# Substitutions in a nanobody designed against a DUF503 protein

The target was a DUF503 domain-containing protein from Sporomusaceae.

Target sequence: MYVAVCSLELFIPQAASRKDRRQAVKSLVERIRARTGASVAEVDGQETWQRATLGVAMVSGEKAFLDKQVQQVRRLAEDQLEAELAWFSVEYY

Starting nanobody (both chains are numbered sequentially): QVQLVESGGGLVQPGGSLRLSCAASGFTIGSFKSSWVRQAPGEGFEWVSSINSGGRTRDGDSAKGRFTTSRDDAKNTLYLQMSNLQPEDTGVYYCATGHLNENGNTQLSWGQGTQVTVSS

Predicted complex (target, then binder):
Amino acid sequence: MYVAVCSLELFIPQAASRKDRRQAVKSLVERIRARTGASVAEVDGQETWQRATLGVAMVSGEKAFLDKQVQQVRRLAEDQLEAELAWFSVEYY
Amino acid sequence: QVQLVESGGGLVQPGGSLRLSCAASGFTIGSFKSSWVRQAPGEGFEWVSSINSGGRTRDGDSAKGRFTTSRDDAKNTLYLQMSNLQPEDTGVYYCATGHLNENGNTQLSWGQGTQVTVSS
Repeated sequence: MYVAVCSLELFIPQAASRKDRRQAVKSLVERIRARTGASVAEVDGQETWQRATLGVAMVSGEKAFLDKQVQQVRRLAEDQLEAELAWFSVEYY
Repeated sequence: QVQLVESGGGLVQPGGSLRLSCAASGFTIGSFKSSWVRQAPGEGFEWVSSINSGGRTRDGDSAKGRFTTSRDDAKNTLYLQMSNLQPEDTGVYYCATGHLNENGNTQLSWGQGTQVTVSS
């Protein structure tokens, strides 16, 4: 049994639009859950200007499957246009 | 060494145009999303526009219809074509992009910025 725990730091510049930090974070969280079924939570920085930290946890009997899911989480976070992925790391257990 | 260098800023009159460049070295710019972000004195950072690895772009409301973001993969360079500039566009313009660091983690880098001043 393998568990992957991903740490994501997001930089969310003030947009000229009326979208806010919560919408950018919420959109990413929902997309990660939908595409991977992962457990996702915002774990830090709720009052930090232009910053958010997400935790992502996934479990599988096969590490190769988990590696693919981890890369999908990274790509989803990278491709989001409203937030910058400042840091991504993973730990396996 | 990873490096991003912005250039092309300057003083321009209202209604004028500028083309900003962001030259990347030490990594391939087209593998990750790249963005333009600006900051006026005493203000926070404001997102201007982004282009993803597939070439899809999105602009902030203040840039919509006036700015065009593009990438030349052969030159490893990101561009921002700005038109109809107004005094509210004054600020330091930064490019930002993700890349893999030595440990295989994703890290965001950005340059020192280029000043754009719009004044009559």

Every structure and every effect on binding described here came from a computer model's predictions, and none was measured.

Variant 1. Four substitutions went into the starting nanobody: F to R at position 32, K to A at 33, N to R at 105 and L to K at 108. In CDR1, F32 had rested against the target's E78, while K33 made a salt bridge with E84 and hydrogen bonds to the backbone of Q80 and A83. In CDR3, N105 had touched the target's W87 and S89, and L108 had paired backbones with A86. The variant came out behind in the prediction, and the model could not place it reliably. Losing the lysine's charge was one plausible cause among several.

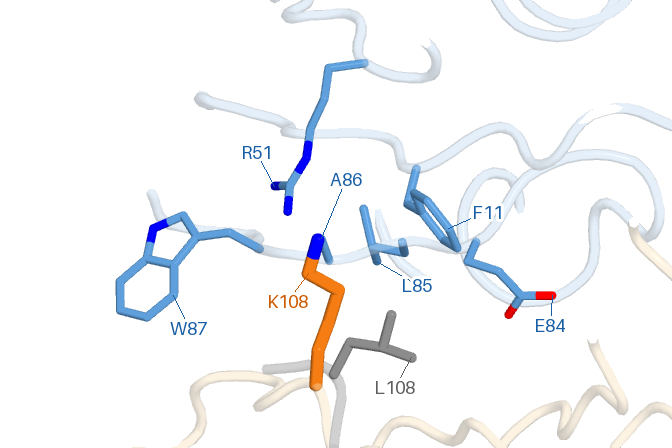
L to K at position 108, overlaid on the earlier pose near target E84, A86 and W87, with the old side chain gray, the new one orange and target residues blue. Each close-up shows one of several predicted models, with close polar atoms joined by dashes; only those that persist from model to model count as bonds in the text.

Variant 2. The only substitution was R to T at position 58, in CDR2, where the arginine had leaned on the target's L81. The prediction came out about level, so the starting sequence remained the working design. Threonine still reached L81, and framework residue V37 picked up a contact with the target's F11. That spot apparently needed neither arginine's length nor its charge.

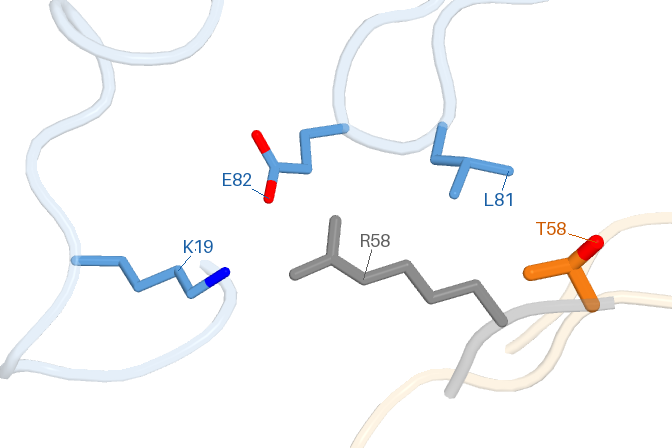
R to T at position 58, near target K19, L81 and E82.

Variant 3. Next came T to M at position 106, a CDR3 residue whose backbone had hydrogen-bonded to that of the target's F88. This variant came out ahead in the prediction and became the working design. Methionine kept the backbone pairing and spread its side chain over the target's L85, W87 and F88. Elsewhere, the nanobody's F32 gained contact with target R74, and its F45 lost a backbone bond to target Q14. The long, flexible side chain probably helped by covering nonpolar surface along the target's strand.

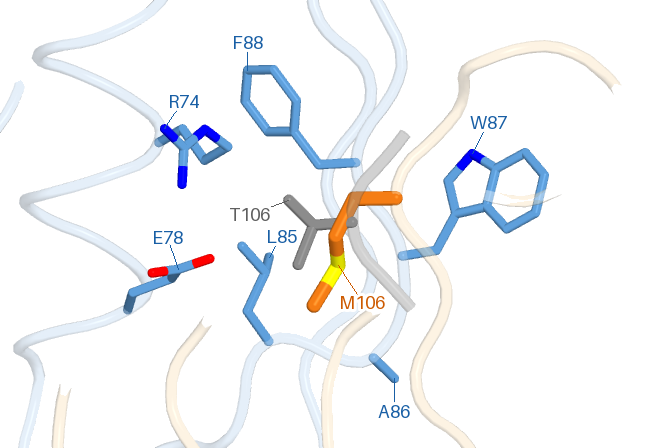
T to M at position 106, near target L85, W87 and F88.

Variant 4. This one combined K to R at position 33, N to S at 52, Q to E at 107 and L to Y at 108. In the working design, K33 bridged to the target's E84 and bonded to the backbone of E78. N52 in CDR2 grazed target D79, Q107 lay against W87, and L108 paired with A86. The prediction put the variant far behind, with no dependable binding pose. Arginine preserved the charge at 33, but its broader tip, or the bulky tyrosine at 108, may have fitted poorly.

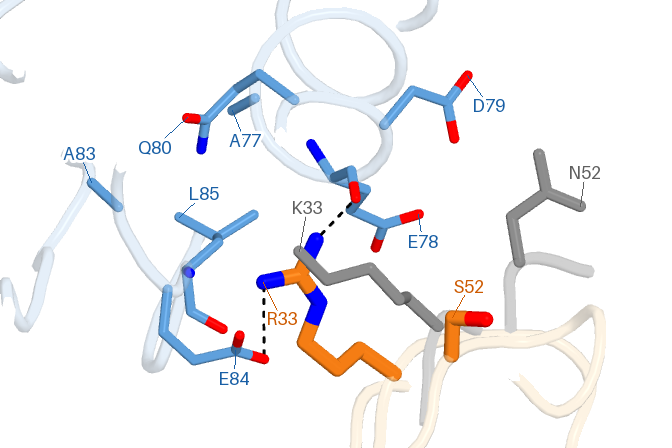
K to R at position 33 and N to S at 52, near target E78, D79 and E84.

Variant 5. The substitutions were D to M at position 59, N to K at 105, M to W at 106 and L to Y at 108. D59 in CDR2 had no lasting target contact, while the other three lined the target's strand from L85 to S89. The variant came out far behind in the prediction, and its placement was uncertain. Two large rings may have crowded the backbone pairing, although their effect could not be separated from the other changes.

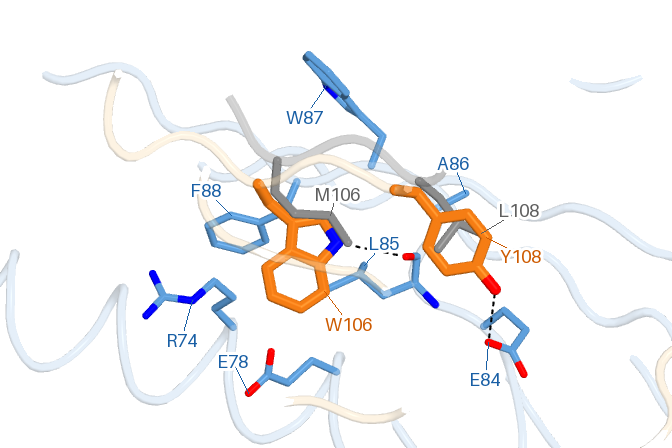
M to W at position 106 and L to Y at 108, near target L85, A86, W87 and F88.

Variant 6. Here the changes were K to R at position 33, N to K at 105, Q to L at 107 and L to V at 108. K33 had been the partner of the target's E84, and the CDR3 residues had touched its A86, W87 and S89. In the prediction, this combination fell far behind, without a trustworthy pose. The substitutions at 33 and 108 were chemically mild, but they altered two separate parts of the interface at once, which may have been too much.

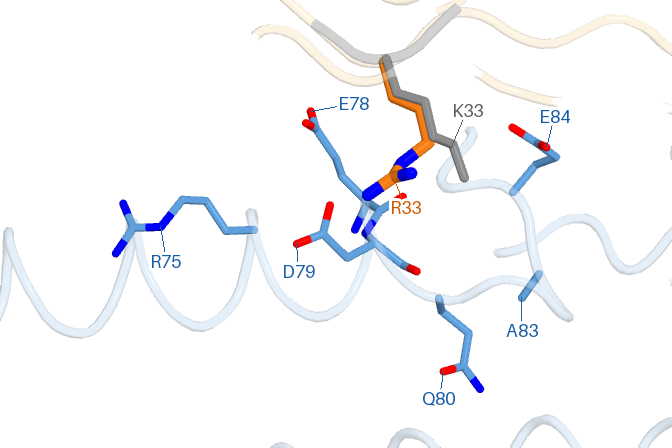
K to R at position 33, overlaid on the earlier pose near target E78, Q80, A83 and E84.

Variant 7. This variant carried K to P at position 33, D to F at 59, N to I at 105 and L to N at 108. D59 had made no regular contact, whereas K33 engaged the target's E78 and E84, N105 its W87 and S89, and L108 its A86. It came out far behind in the prediction, and the model found no convincing way to dock it. Proline can form neither a salt bridge nor side-chain hydrogen bonds, making it a reasonable but unproven suspect.

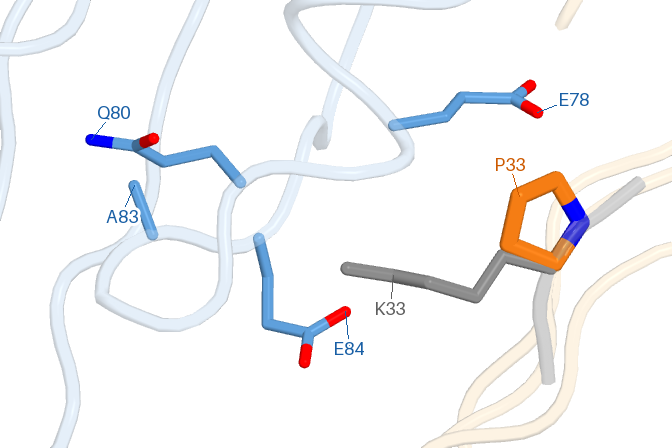
K to P at position 33, overlaid on the earlier pose near target E78, Q80, A83 and E84.

Variant 8. The changes were F to Y at position 32, S to A at 35, D to R at 59 and L to T at 108. F32 had lain against the target's R74 and E78, S35 in CDR1 had hydrogen-bonded to E84, and L108 had paired with A86. D59 had no consistent partner. The variant finished far behind in the prediction, with no reliable pose even though K33 was intact. Removing the hydroxyl at 35 or shrinking the nonpolar side chain at 108 could each have contributed.

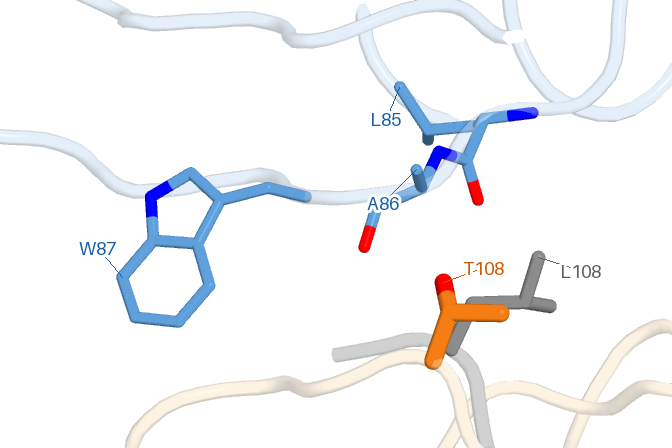
L to T at position 108, overlaid on the earlier pose near target L85, A86 and W87.

Variant 9. A single methyl group was added by G to A at position 98, a CDR3 site with no stable target contact. The variant came out behind in the prediction. Alanine only brushed the target's E78, while the nanobody lost contacts from F45 to target P13, from R58 to the D79 backbone and from M106 to W87. Such scattered losses suggested that the methyl had nudged the whole nanobody, for little local return in this sequence.

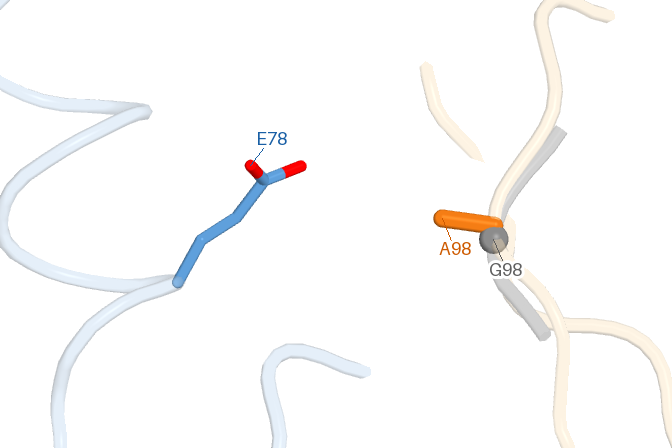
G to A at position 98, near target E78.

Variant 10. The lone substitution was Q to E at position 107, where glutamine had rested on the target's W87. The prediction was essentially unchanged, and variant 3 stayed the working design. Glutamate lay against the same ring. The two side chains have nearly the same shape, which seemed to matter more here than charge.

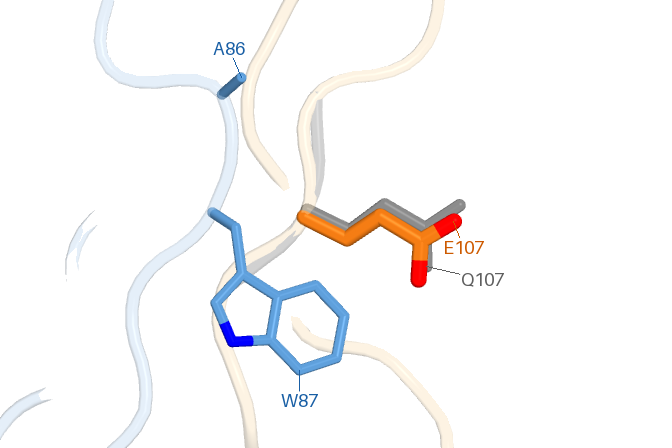
Q to E at position 107, near target A86 and W87.

Variant 11. This set comprised K to Y at position 33, S to K at 35, R to Y at 58 and N to V at 105. K33 and S35 had both bonded to the target's E84, R58 had reached D79 and L81, and N105 had touched W87 and S89. The variant came out far behind in the prediction and could not be positioned with confidence. A lysine at 35 did not rescue it, perhaps because so long a side chain could not meet E84 from where serine had sat.

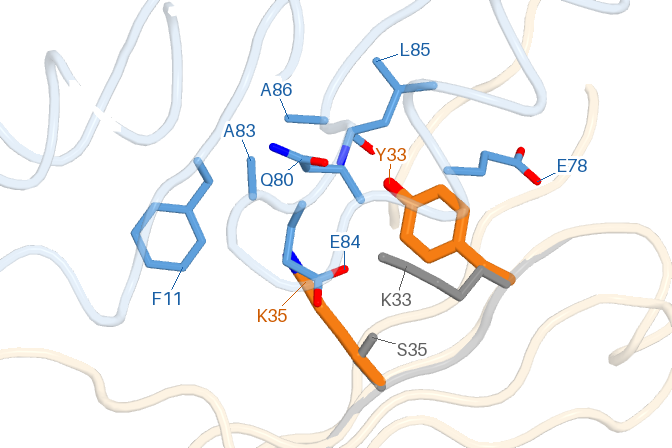
K to Y at position 33 and S to K at 35, overlaid on the earlier pose near target E78, A83 and E84.

Variant 12. The substitutions were N to S at position 52, R to G at 58, M back to T at 106 and Q to E at 107. N52 had skimmed the target's D79, and R58 had bonded to the D79 backbone and leaned on L81. M106 had covered target L85, W87 and F88, and Q107 had touched W87. The variant came out ahead in the prediction and became the working design. S52 had no lasting contact and G58 scarcely reached L81, while T106 held on to F88 and E107 to W87. The nanobody's K33 now bonded to target E78 through its own backbone and regained its bond to Q80, and V37 replaced F45 against target P13. Trimming CDR2 may have let the nanobody settle differently, but no single change could be credited, and the contacts did not explain why methionine had become dispensable.

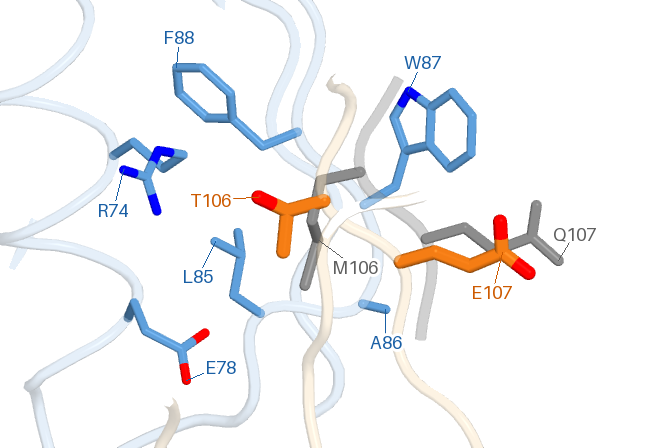
M to T at position 106 and Q to E at 107, near target L85, W87 and F88.

Variant 13. F to R at position 32 was tried alone, replacing the ring that had rested against the target's E78. In the prediction, it came out behind the working design. Arginine formed a salt bridge with E78, but the neighboring K33 lost its backbone bond to that same residue. An exposed ion pair competes with water, and this one may not have repaid the loss of the ring and the bond.

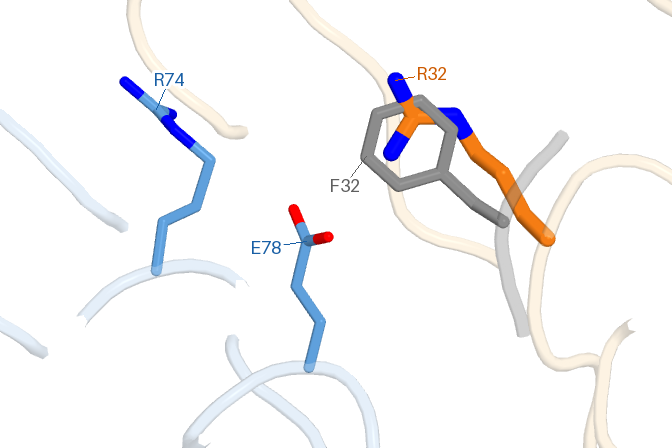
F to R at position 32, near target R74 and E78.

Variant 14. This variant joined S to G at position 31 in CDR1, F to R at 32, G to A at 98 and L to E at 100 in CDR3. Of the old residues, only F32 had a steady contact, with the target's E78. The combination came out ahead in the prediction and became the working design. R32 bridged to E78 while sitting close to the target's like-charged R74, A98 nestled against E78, and E100 lightly touched R74. G31 made no regular contact. The nanobody's K33 again lost its backbone bond to E78, but S53 in CDR2 gained hydrogen bonds to target D79. The substitutions at 32 and 98 had each fallen behind alone, so context evidently mattered. E100 may have eased the repulsion between the arginines, or G31 may have loosened the loop, though neither was tested separately.

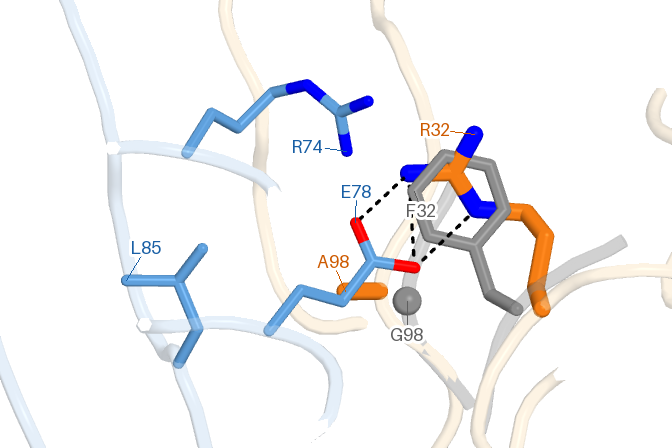
F to R at position 32 and G to A at 98, near target R74, E78 and L85.

Variant 15. The changes were K to Y at position 33, S to N at 35, E to D at 100 and T to F at 106. K33 and S35 had shared the target's E84, E100 had grazed R74, and T106 had paired with F88. The prediction left this variant far behind, with no credible pose. Altering both partners of E84 was a plausible cause, though the new ring at 106 might also have interfered.

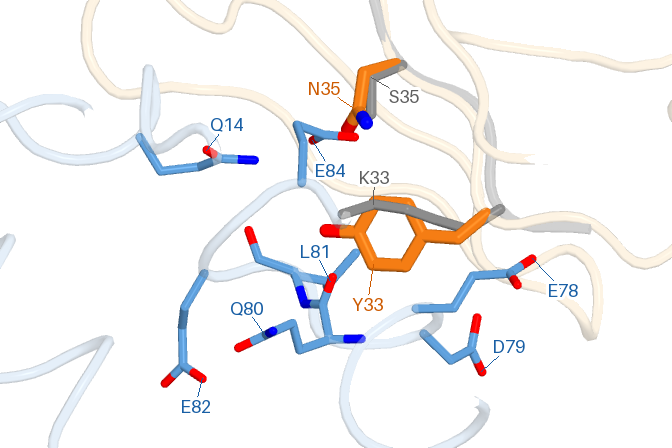
K to Y at position 33 and S to N at 35, overlaid on the earlier pose near target D79, Q80 and E84.

Variant 16. This one brought together K to Y at position 33, S to W at 50, S to E at 53 and E to L at 107. K33 had engaged the target from D79 to E84, and S50 in CDR2 had lain just within reach of its Q14, L81 and E84. S53 had bonded to target D79, and E107 had touched W87. The variant came out far behind in the prediction, and its docking was unresolved. It may have suffered from the missing salt bridge, from tryptophan crowding a small site, or from a glutamate facing the acidic D79.

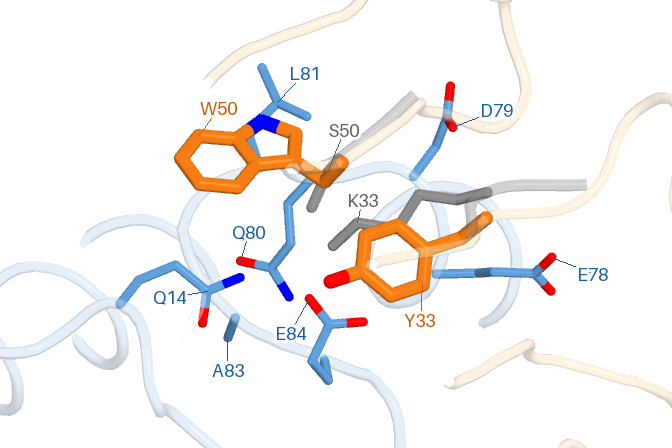
K to Y at position 33 and S to W at 50, overlaid on the earlier pose near target Q14, L81 and E84.

Variant 14 was the best design overall. It came out far ahead of the starting nanobody in the prediction, with a moderately confident interface. It carried G31, R32, S52, G58, A98, E100 and E107, and position 106 had returned to threonine.

Final nanobody: QVQLVESGGGLVQPGGSLRLSCAASGFTIGGRKSSWVRQAPGEGFEWVSSISSGGRTGDGDSAKGRFTTSRDDAKNTLYLQMSNLQPEDTGVYYCATAHENENGNTELSWGQGTQVTVSS

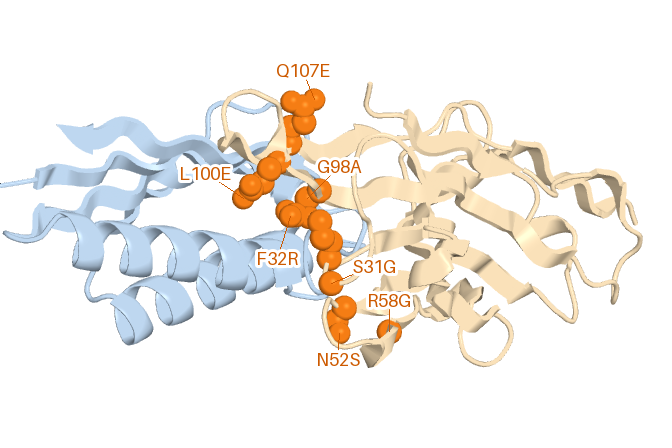
The final complex, with the target pale blue, the nanobody pale orange and the side chains that differ from the start as orange spheres.

Against this target, the predictions favored a binder that met E84 with a lysine at position 33 and a small hydroxyl at 35, and that ran CDR3 along the target's strand, pairing the backbones of 106 and 108 with F88 and A86. Threonine or methionine served at 106, glutamine or glutamate at 107, and leucine was retained at 108. The nonpolar framework residues V37, F45, W47 and W110 covered the target's patch around F11 and P13.

At the target's helix, the predictions favored the binder's R32 and A98 beside E78 only as a package with G31 and E100, accompanied by S53 bonding to D79. Small residues were acceptable at 52 and 58. They argued against replacing K33 or L108, since every variant that lost its pose had changed at least one of them, though always alongside other substitutions. With the same caveat, they discouraged altering S35 or N105, putting large rings at 50 or 106, and placing an acid opposite the target's D79.